# Mutating a minibinder against a RimJ/RimL family N-acetyltransferase

The target is a RimJ/RimL family protein N-acetyltransferase from Actinomycetes.

Target sequence: MTDFRLERWDERAPELQRRANTPEMQAFLAGVEPEEALTSRHRRILDGMREGDTEMFLIVVDEAGAVGSVGYWEKEWRGETVYELGWKVLPEFQGRGLAGRALTRTLAHAAARGRIRWGHAFPRTDNVASNGLCRRTGFELLGEVDFEFPKGNPLRCNDWRFDLAGAGEK

Starting binder: DDDDDDDEEKRRELEEILEELEEEGPRPYNMPGFAYYVDELRLLYDAGDLDKAMVLADWLVGR

Co-folded model of the target and the binder:
């Protein structure tokens, strides 16, 4: 089992973003992103962490450095403030349980803040790996939802929900 | 000259894109930070950084 650390998102992240910005890694998202989009997201994550509405972690493995990321940010969803969660692990480091263990720790981190009850993840319905991870990590499948990105491009996603109040009882 | 005409065309296109995105509001999406991209596009446009604004705008509208 590969050991890892969660370290707060910092100036190491742009290189990780570029390494993850491949057709394969972006297949269930909006495809390969321009550099300006990566720069904008990096800046927004830093700002969100400073303002307290975002927590993003680098998944760090000895000898390899940052090999993935996991985090959450505030989102208005169906009349309520929730956390949305997201994660990525570079292909060379997939299949080692990193994403699941990192996500479990991240959910515990979100639960410890005690402010927001619900965490959500919205993988595309055809993203077998991410949907499997949500199920194994303890999310409840609420159903399918339609998103759109970029403009005019529909995305059929699952709405997975995690009860963060229950996570504090572990 | 050609540079001035190109910038004027970029501004016209960016204004149309921004008005559309800002009037419709951010659509629900499965990407972190989508609403921030529209805000960033506005900031780039207002600052006159038209080349960066065009790249981001084209991505947001799927061009």
């Amino acid at each position: 089992m590969t050991d890892f650390r969660l370290e707060r998102w910092d100036e190491r992240a742009p290189e990780l973003q570029r390494r993850a910005n491949t057709p394969e890694m972006q297949a269930f998202l909006a495809g390969v992103e321009p550099e300006e989009a990566l720069t904008s997201r990096h800046r927004r994550i830093l700002d969100g962490m400073r303002e307290g509405d975002t927590e993003m972690f680098l998944i760090v493995v000895d000898e390899a450095g940052a090999v993935g990321s996991v985090g959450y940010w505030e989102k208005e969803w169906r009349g309520e403030t929730v956390y949305e969660l997201g994660w990525k692990v570079l292909p060379e480091f997939q299949g080692r349980g990193l994403a699941g263990r990192a996500l479990t720790r991240t959910l515990a981190h979100a639960a410890a803040r005690g402010r927001i009850r619900w965490g959500h993840a919205f993988p595309r319905t055809d993203n077998v790996a991410s949907n499997g991870l949500c199920r194994r990590t303890g999310f409840e499948l609420l159903g399918e939802v339609d998103f759109e990105f970029p403009k005019g491009n529909p995305l059929r996603c699952n709405d997975w929900r995690f009860d963060l109040a229950g996570a504090g009882e572990k | 000259d050609d540079d001035d005409d190109d910038d004027e065309e970029k501004r016209r296109e960016l204004e149309e894109i921004l008005e559309e995105l800002e009037e419709e509001g951010p659509r629900p999406y499965n990407m972190p930070g989508f609403a921030y991209y529209v805000d960033e596009l506005r900031l780039l446009y207002d600052a006159g950084d038209l080349d960066k604004a065009m790249v981001l705008a084209d991505w947001l509208v799927g061009r």

Every structure and binding change here is a computational prediction, not an experimental observation.

## 1. N30D

Problem: What happens when the binder's loop asparagine at position 30 becomes an acid?

Solution: With N30D, computed binding goes up sharply, and this design becomes the incumbent. N30 only grazes the target, while D30 sits near the target's E148, a like charge that hardly explains the gain. The pose shifts, however. The binder's P28 gains a backbone hydrogen bond to the target's K75, and the binder's L21 replaces E20 against the target's K151. The benefit may come from this reseating.

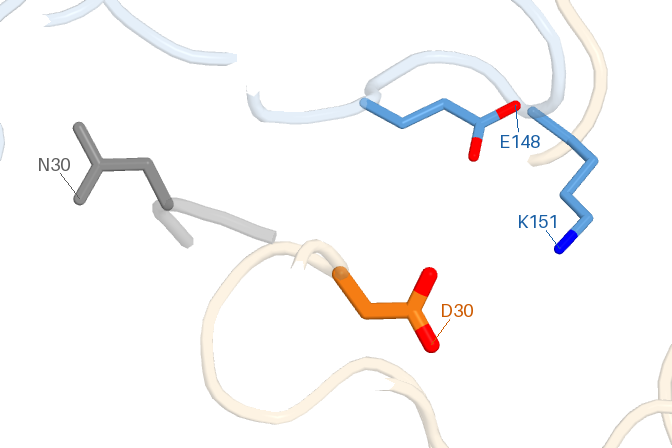
N30D near the target's E148 and K151, with the old binder laid onto the new pose; the old side chain is gray, the new one orange and target residues blue. Each close-up shows one of several predicted models, with close polar atoms joined by dashes; a bond that most other predictions lack is treated as absent in the text.

## 2. P28Y

Problem: How does tyrosine compare with proline at position 28 of the binder's loop?

Solution: Predicted binding is much weaker with P28Y. Besides its hydrogen bond to K75, the proline rests against the target's W77. Tyrosine gives up both to lie against K151, which loses its contacts with the binder's L21 and E24. Proline's rigid ring probably helps hold the loop in place.

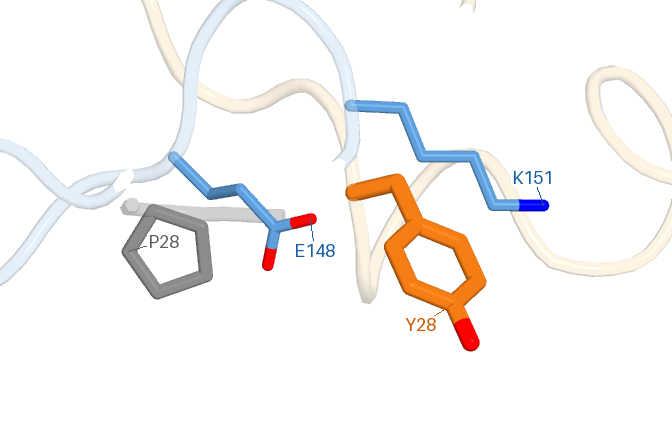
P28Y with the target's E148 and K151, the old binder laid onto the new pose.

## 3. E24M/Y36R

Problem: What do methionine in the binder's first helix and arginine in its second do together?

Solution: E24M/Y36R is far less likely to bind, by the model, and has no reliable pose. In the incumbent, E24 forms a salt bridge with the target's K151, while Y36 lies against the target's R43 and R44 and hydrogen-bonds to its D47. Methionine cannot keep the bridge, and arginine brings positive charge to a positive patch. Either could be responsible.

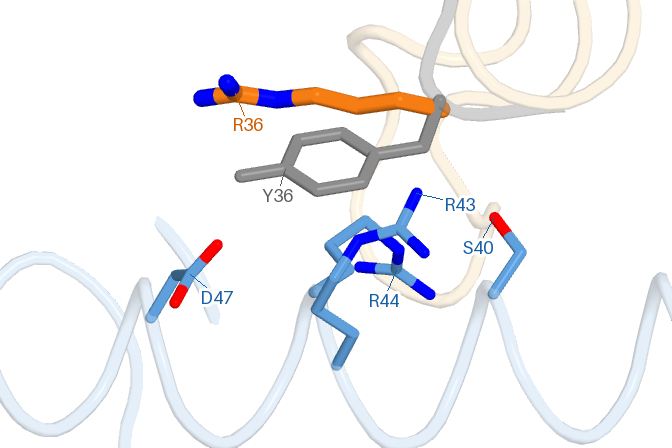
Y36R laid onto the earlier pose, with the target's S40, R43, R44 and D47.

## 4. M31Y

Problem: Does the binder's loop position 31 prefer methionine or tyrosine?

Solution: M31Y is inferior by the score, so methionine stays. M31 leans on the target's F149. Tyrosine keeps that contact, reaches the target's A30 and L155, and hydrogen-bonds to the A30 backbone. Next door, though, the binder's P32 loses touch with the target's W73, which may offset those additions.

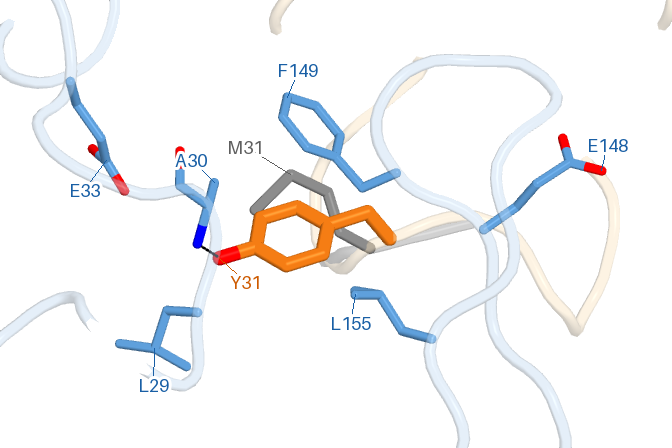
M31Y among the target's L29, A30, E33, E148, F149 and L155.

## 5. G62Y

Problem: What is the effect of an aromatic side chain near the binder's C-terminus?

Solution: G62Y greatly reduces predicted binding. G62 merely brushes the target's P150, and the variant cannot be placed with confidence, so contacts say little about the cause. The chain may need glycine's small size or backbone freedom here.

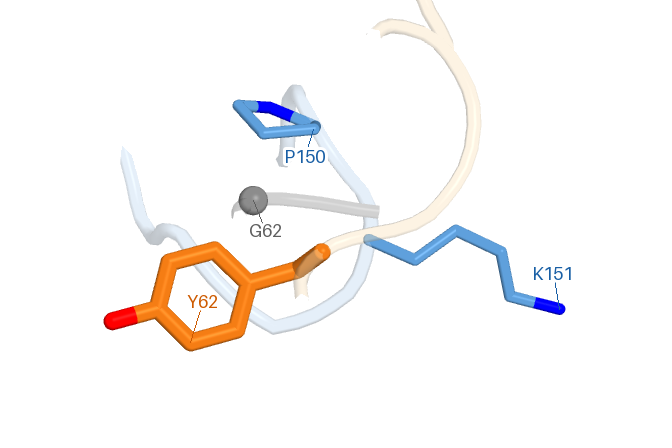
G62Y beside the target's P150 and K151.

## 6. G33S/L56P

Problem: How does the binder respond to serine in its loop and proline in its third helix?

Solution: Computed binding goes down steeply with G33S/L56P, leaving no trustworthy pose. In the incumbent, G33 scarcely reaches the target's R44, and L56 sits against the target's A37. Proline lacks the backbone NH that a helix relies on, making it the natural suspect, but the two mutations are not separated.

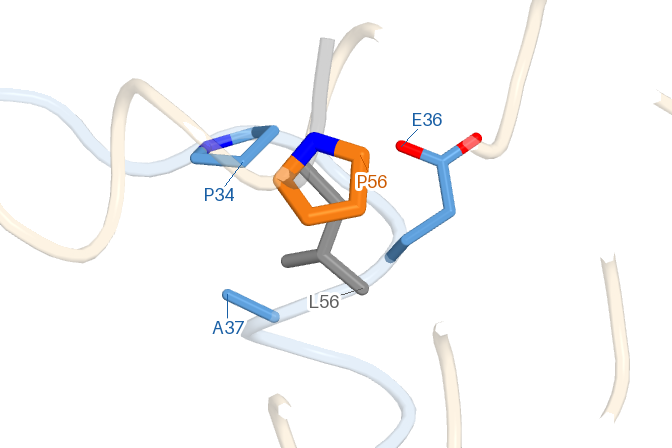
L56P laid onto the earlier pose, with the target's P34, E36 and A37.

## 7. Y36N

Problem: What does a smaller, polar residue do at position 36 of the binder's second helix?

Solution: By the score, Y36N is far inferior. Asparagine still meets the target's R44, but gives up tyrosine's contacts with S40, R43 and D47. The pose also shifts, separating the binder's L21 from the target's K151 and the binder's Y29 from the target's W77. That movement, or asparagine's poor fit in helices, may matter more than the missing ring.

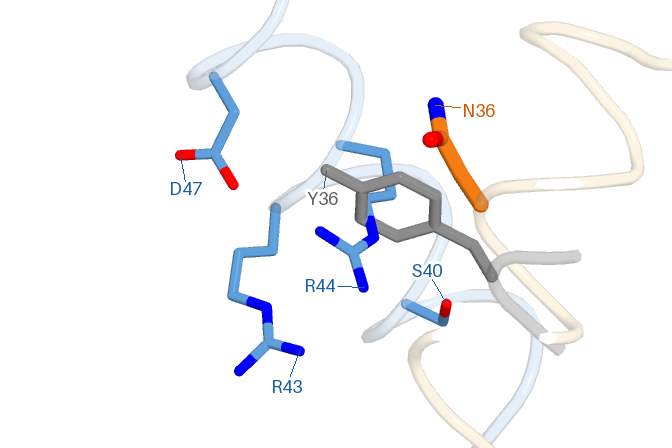
Y36N with the target's S40, R43, R44 and D47.

## 8. L21R/L56M

Problem: What follows from exchanging leucines in the binder's first and third helices for arginine and methionine?

Solution: The model finds L21R/L56M much less likely to bind and settles on no dependable pose. L21 lies against the target's K151, where arginine could be repelled. L56 meets the target's A37, where methionine stays nonpolar but changes the shape. Their individual effects are unknown.

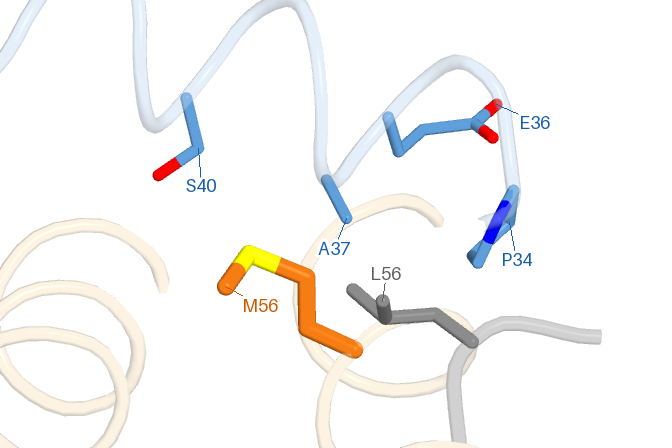
L56M near the target's P34, E36, A37 and S40.

## 9. W59D

Problem: How does aspartate fare in place of the tryptophan in the binder's third helix?

Solution: Predicted binding is far weaker with W59D, and the pose becomes uncertain. W59 spreads across the target's A30, E33, P34, A37 and F149, and hydrogen-bonds to the A30 backbone. Aspartate is too short to cover that surface and would put a negative charge near E33, which plausibly explains the loss.

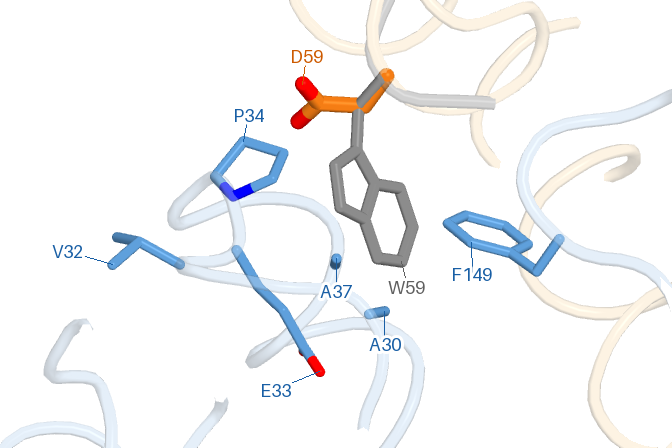
W59D laid onto the earlier pose, with the target's A30, V32, E33, P34, A37 and F149.

## 10. G33F/L60M

Problem: What comes of phenylalanine in the binder's loop together with methionine in its third helix?

Solution: G33F/L60M improves predicted binding and takes over as the incumbent. Where glycine offered almost nothing, F33 nestles among the target's R41, R44, I45 and W73. An aromatic ring suits these nonpolar side chains and arginine stems. M60 keeps leucine's backbone hydrogen bond with the target's K151 but drops its contact with F149. The new packing points to F33, although neither mutation is tested alone.

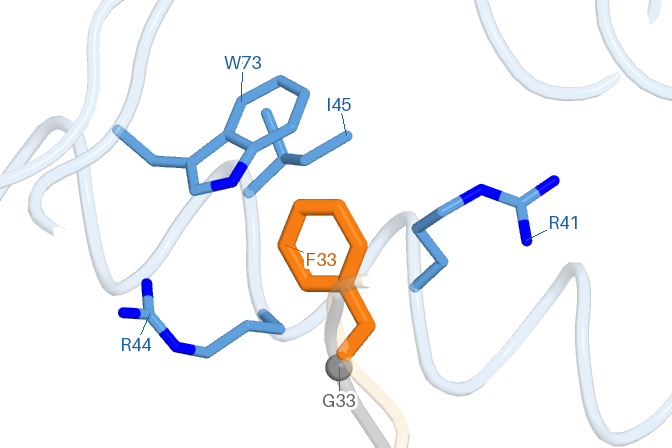
G33F among the target's R41, R44, I45 and W73.

## 11. P32E

Problem: How does a charged residue compare with proline at the binder's loop position 32?

Solution: P32E sends computed binding down by a wide margin. Glutamate keeps proline's contact with the target's W73 and forms a salt bridge with K75, but it also approaches the target's negative E84. Meanwhile, the binder's P28 comes away from the target's W77. Repulsion and a looser loop may outweigh the bridge.

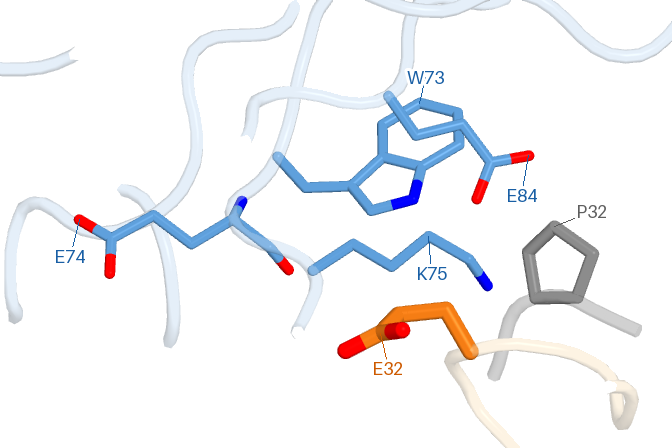
P32E with the target's W73, E74, K75 and E84.

## 12. M31L/F33G

Problem: What happens with leucine at binder position 31 and glycine back at 33?

Solution: Predicted binding is greatly reduced for M31L/F33G. Leucine still touches the target's F149 but no longer A30, and glycine vacates the site formed by R41, R44, I45 and W73. The binder's P28 and Y29 also leave the target's W77. This fits an important role for F33, though M31L may share the blame.

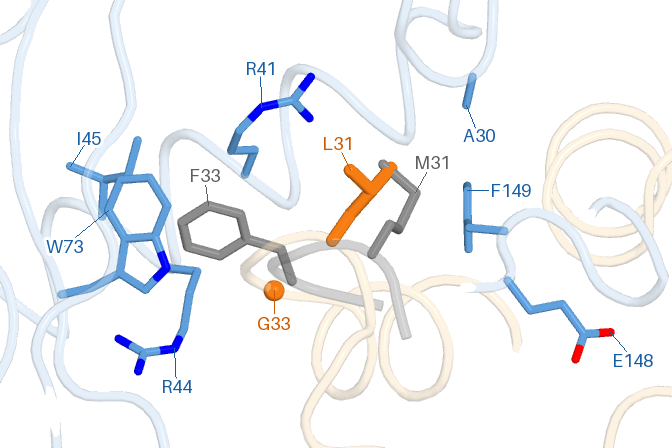
F33G and M31L with the target's A30, R41, R44, I45, W73, E148 and F149.

## 13. L56F

Problem: Does leucine or phenylalanine better suit position 56 in the binder's third helix?

Solution: L56F is much less likely to bind, by the model, and cannot be positioned reliably. Leucine rests on the target's A37, a small residue on a helix surface. A rigid ring may be too bulky there, or may disturb the binder's own packing. Proline and methionine also accompany large predicted losses, suggesting a need for leucine's shape, but only this step isolates the position.

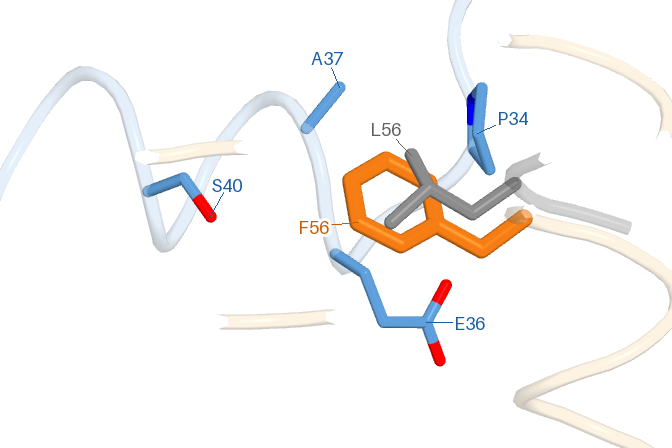
L56F near the target's P34, E36, A37 and S40.

## 14. Y37G/W59F

Problem: What is the result of putting glycine and phenylalanine at the binder's aromatic positions 37 and 59?

Solution: Y37G/W59F makes predicted binding far weaker, with no convincing pose. Y37, in the second helix, covers the target's A37 and S40 and hydrogen-bonds to its R41. Glycine removes that side chain and tends to destabilize helices. Phenylalanine at 59 is still aromatic, but lacks the ring NH with which tryptophan can bond to the target's A30 backbone. Both mutations could contribute.

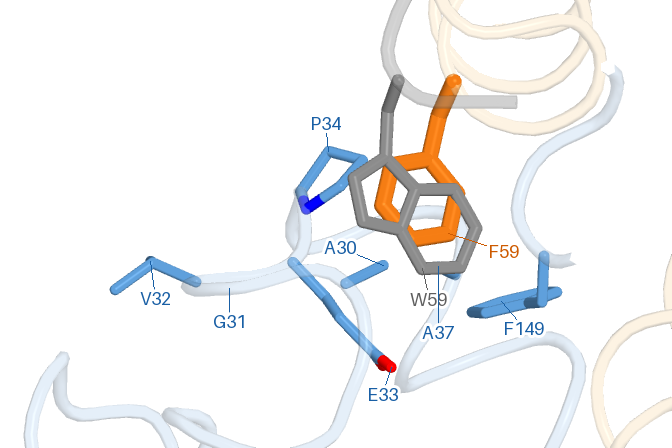
W59F with the target's A30, G31, V32, E33, P34, A37 and F149.

## 15. Y36A

Problem: What does trimming the binder's Y36 to alanine do?

Solution: Y36A is superior by the score and becomes the incumbent. Alanine stays against the target's R44, although tyrosine's hydrogen bonds to S40 and R44 disappear. The contacts do not explain the gain. Unlike asparagine in step 7, alanine strongly favors helices. The background also differs, since the binder's F33 now engages R44 and may make the tyrosine dispensable.

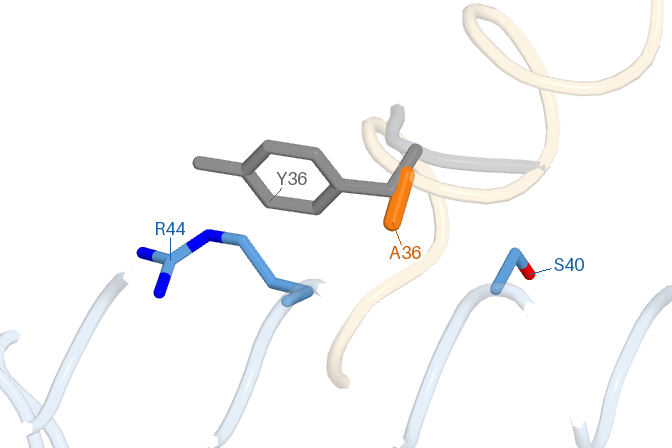
Y36A beside the target's S40 and R44.

## 16. M31Y

Problem: How does tyrosine at binder position 31 behave with F33, A36 and M60 in place?

Solution: Predicted binding is essentially unchanged by M31Y, and the incumbent stays. Methionine already touches the target's L29, A30 and F149. Tyrosine adds L155 and a hydrogen bond to the A30 backbone, but again the binder's P32 loses the target's W73. The trade that lowered computed binding in step 4 appears roughly even here.

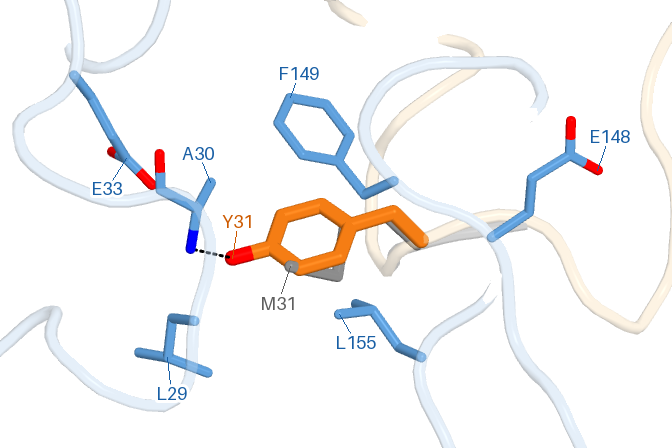
M31Y surrounded by the target's L29, A30, E33, E148, F149 and L155.

## What this target wants

The best design overall carries N30D/G33F/Y36A/L60M. Its predicted binding is far stronger than the starting binder's, and its interface is modelled with confidence.

Final binder: DDDDDDDEEKRRELEEILEELEEEGPRPYDMPFFAAYVDELRLLYDAGDLDKAMVLADWMVGR

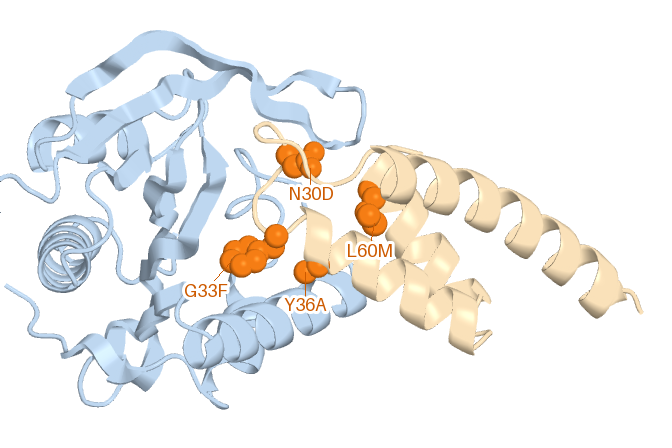
The whole final complex, with the target pale blue, the binder pale orange and side chains that differ from the start as orange spheres.

The predictions favor a binder loop with prolines at 28 and 32, resting on the target's W77 and W73, and phenylalanine at 33, among the target's R41, R44, I45 and W73. Methionine suffices at binder position 31, against the target's F149. Aspartate is preferred to asparagine at 30, and in the final model it joins the binder's E24 in pairing with the target's K151. The binder's L21 and the backbone of M60 also meet that lysine.

In the binder's helices, the predictions favor tryptophan at 59, spanning the target's A30, P34 and F149, leucine at 56 against the target's A37, and alanine at 36 once F33 is present. The binder's Y37, hydrogen-bonded to the target's R41, looks worth keeping, though it is never changed alone.

The model argues against replacing either proline, shrinking W59, adding aromatic bulk at 56 or 62, and placing asparagine at 36. Extra contacts alone do not ensure stronger predicted binding: a new salt bridge or hydrogen bond can come at the cost of packing elsewhere in the loop.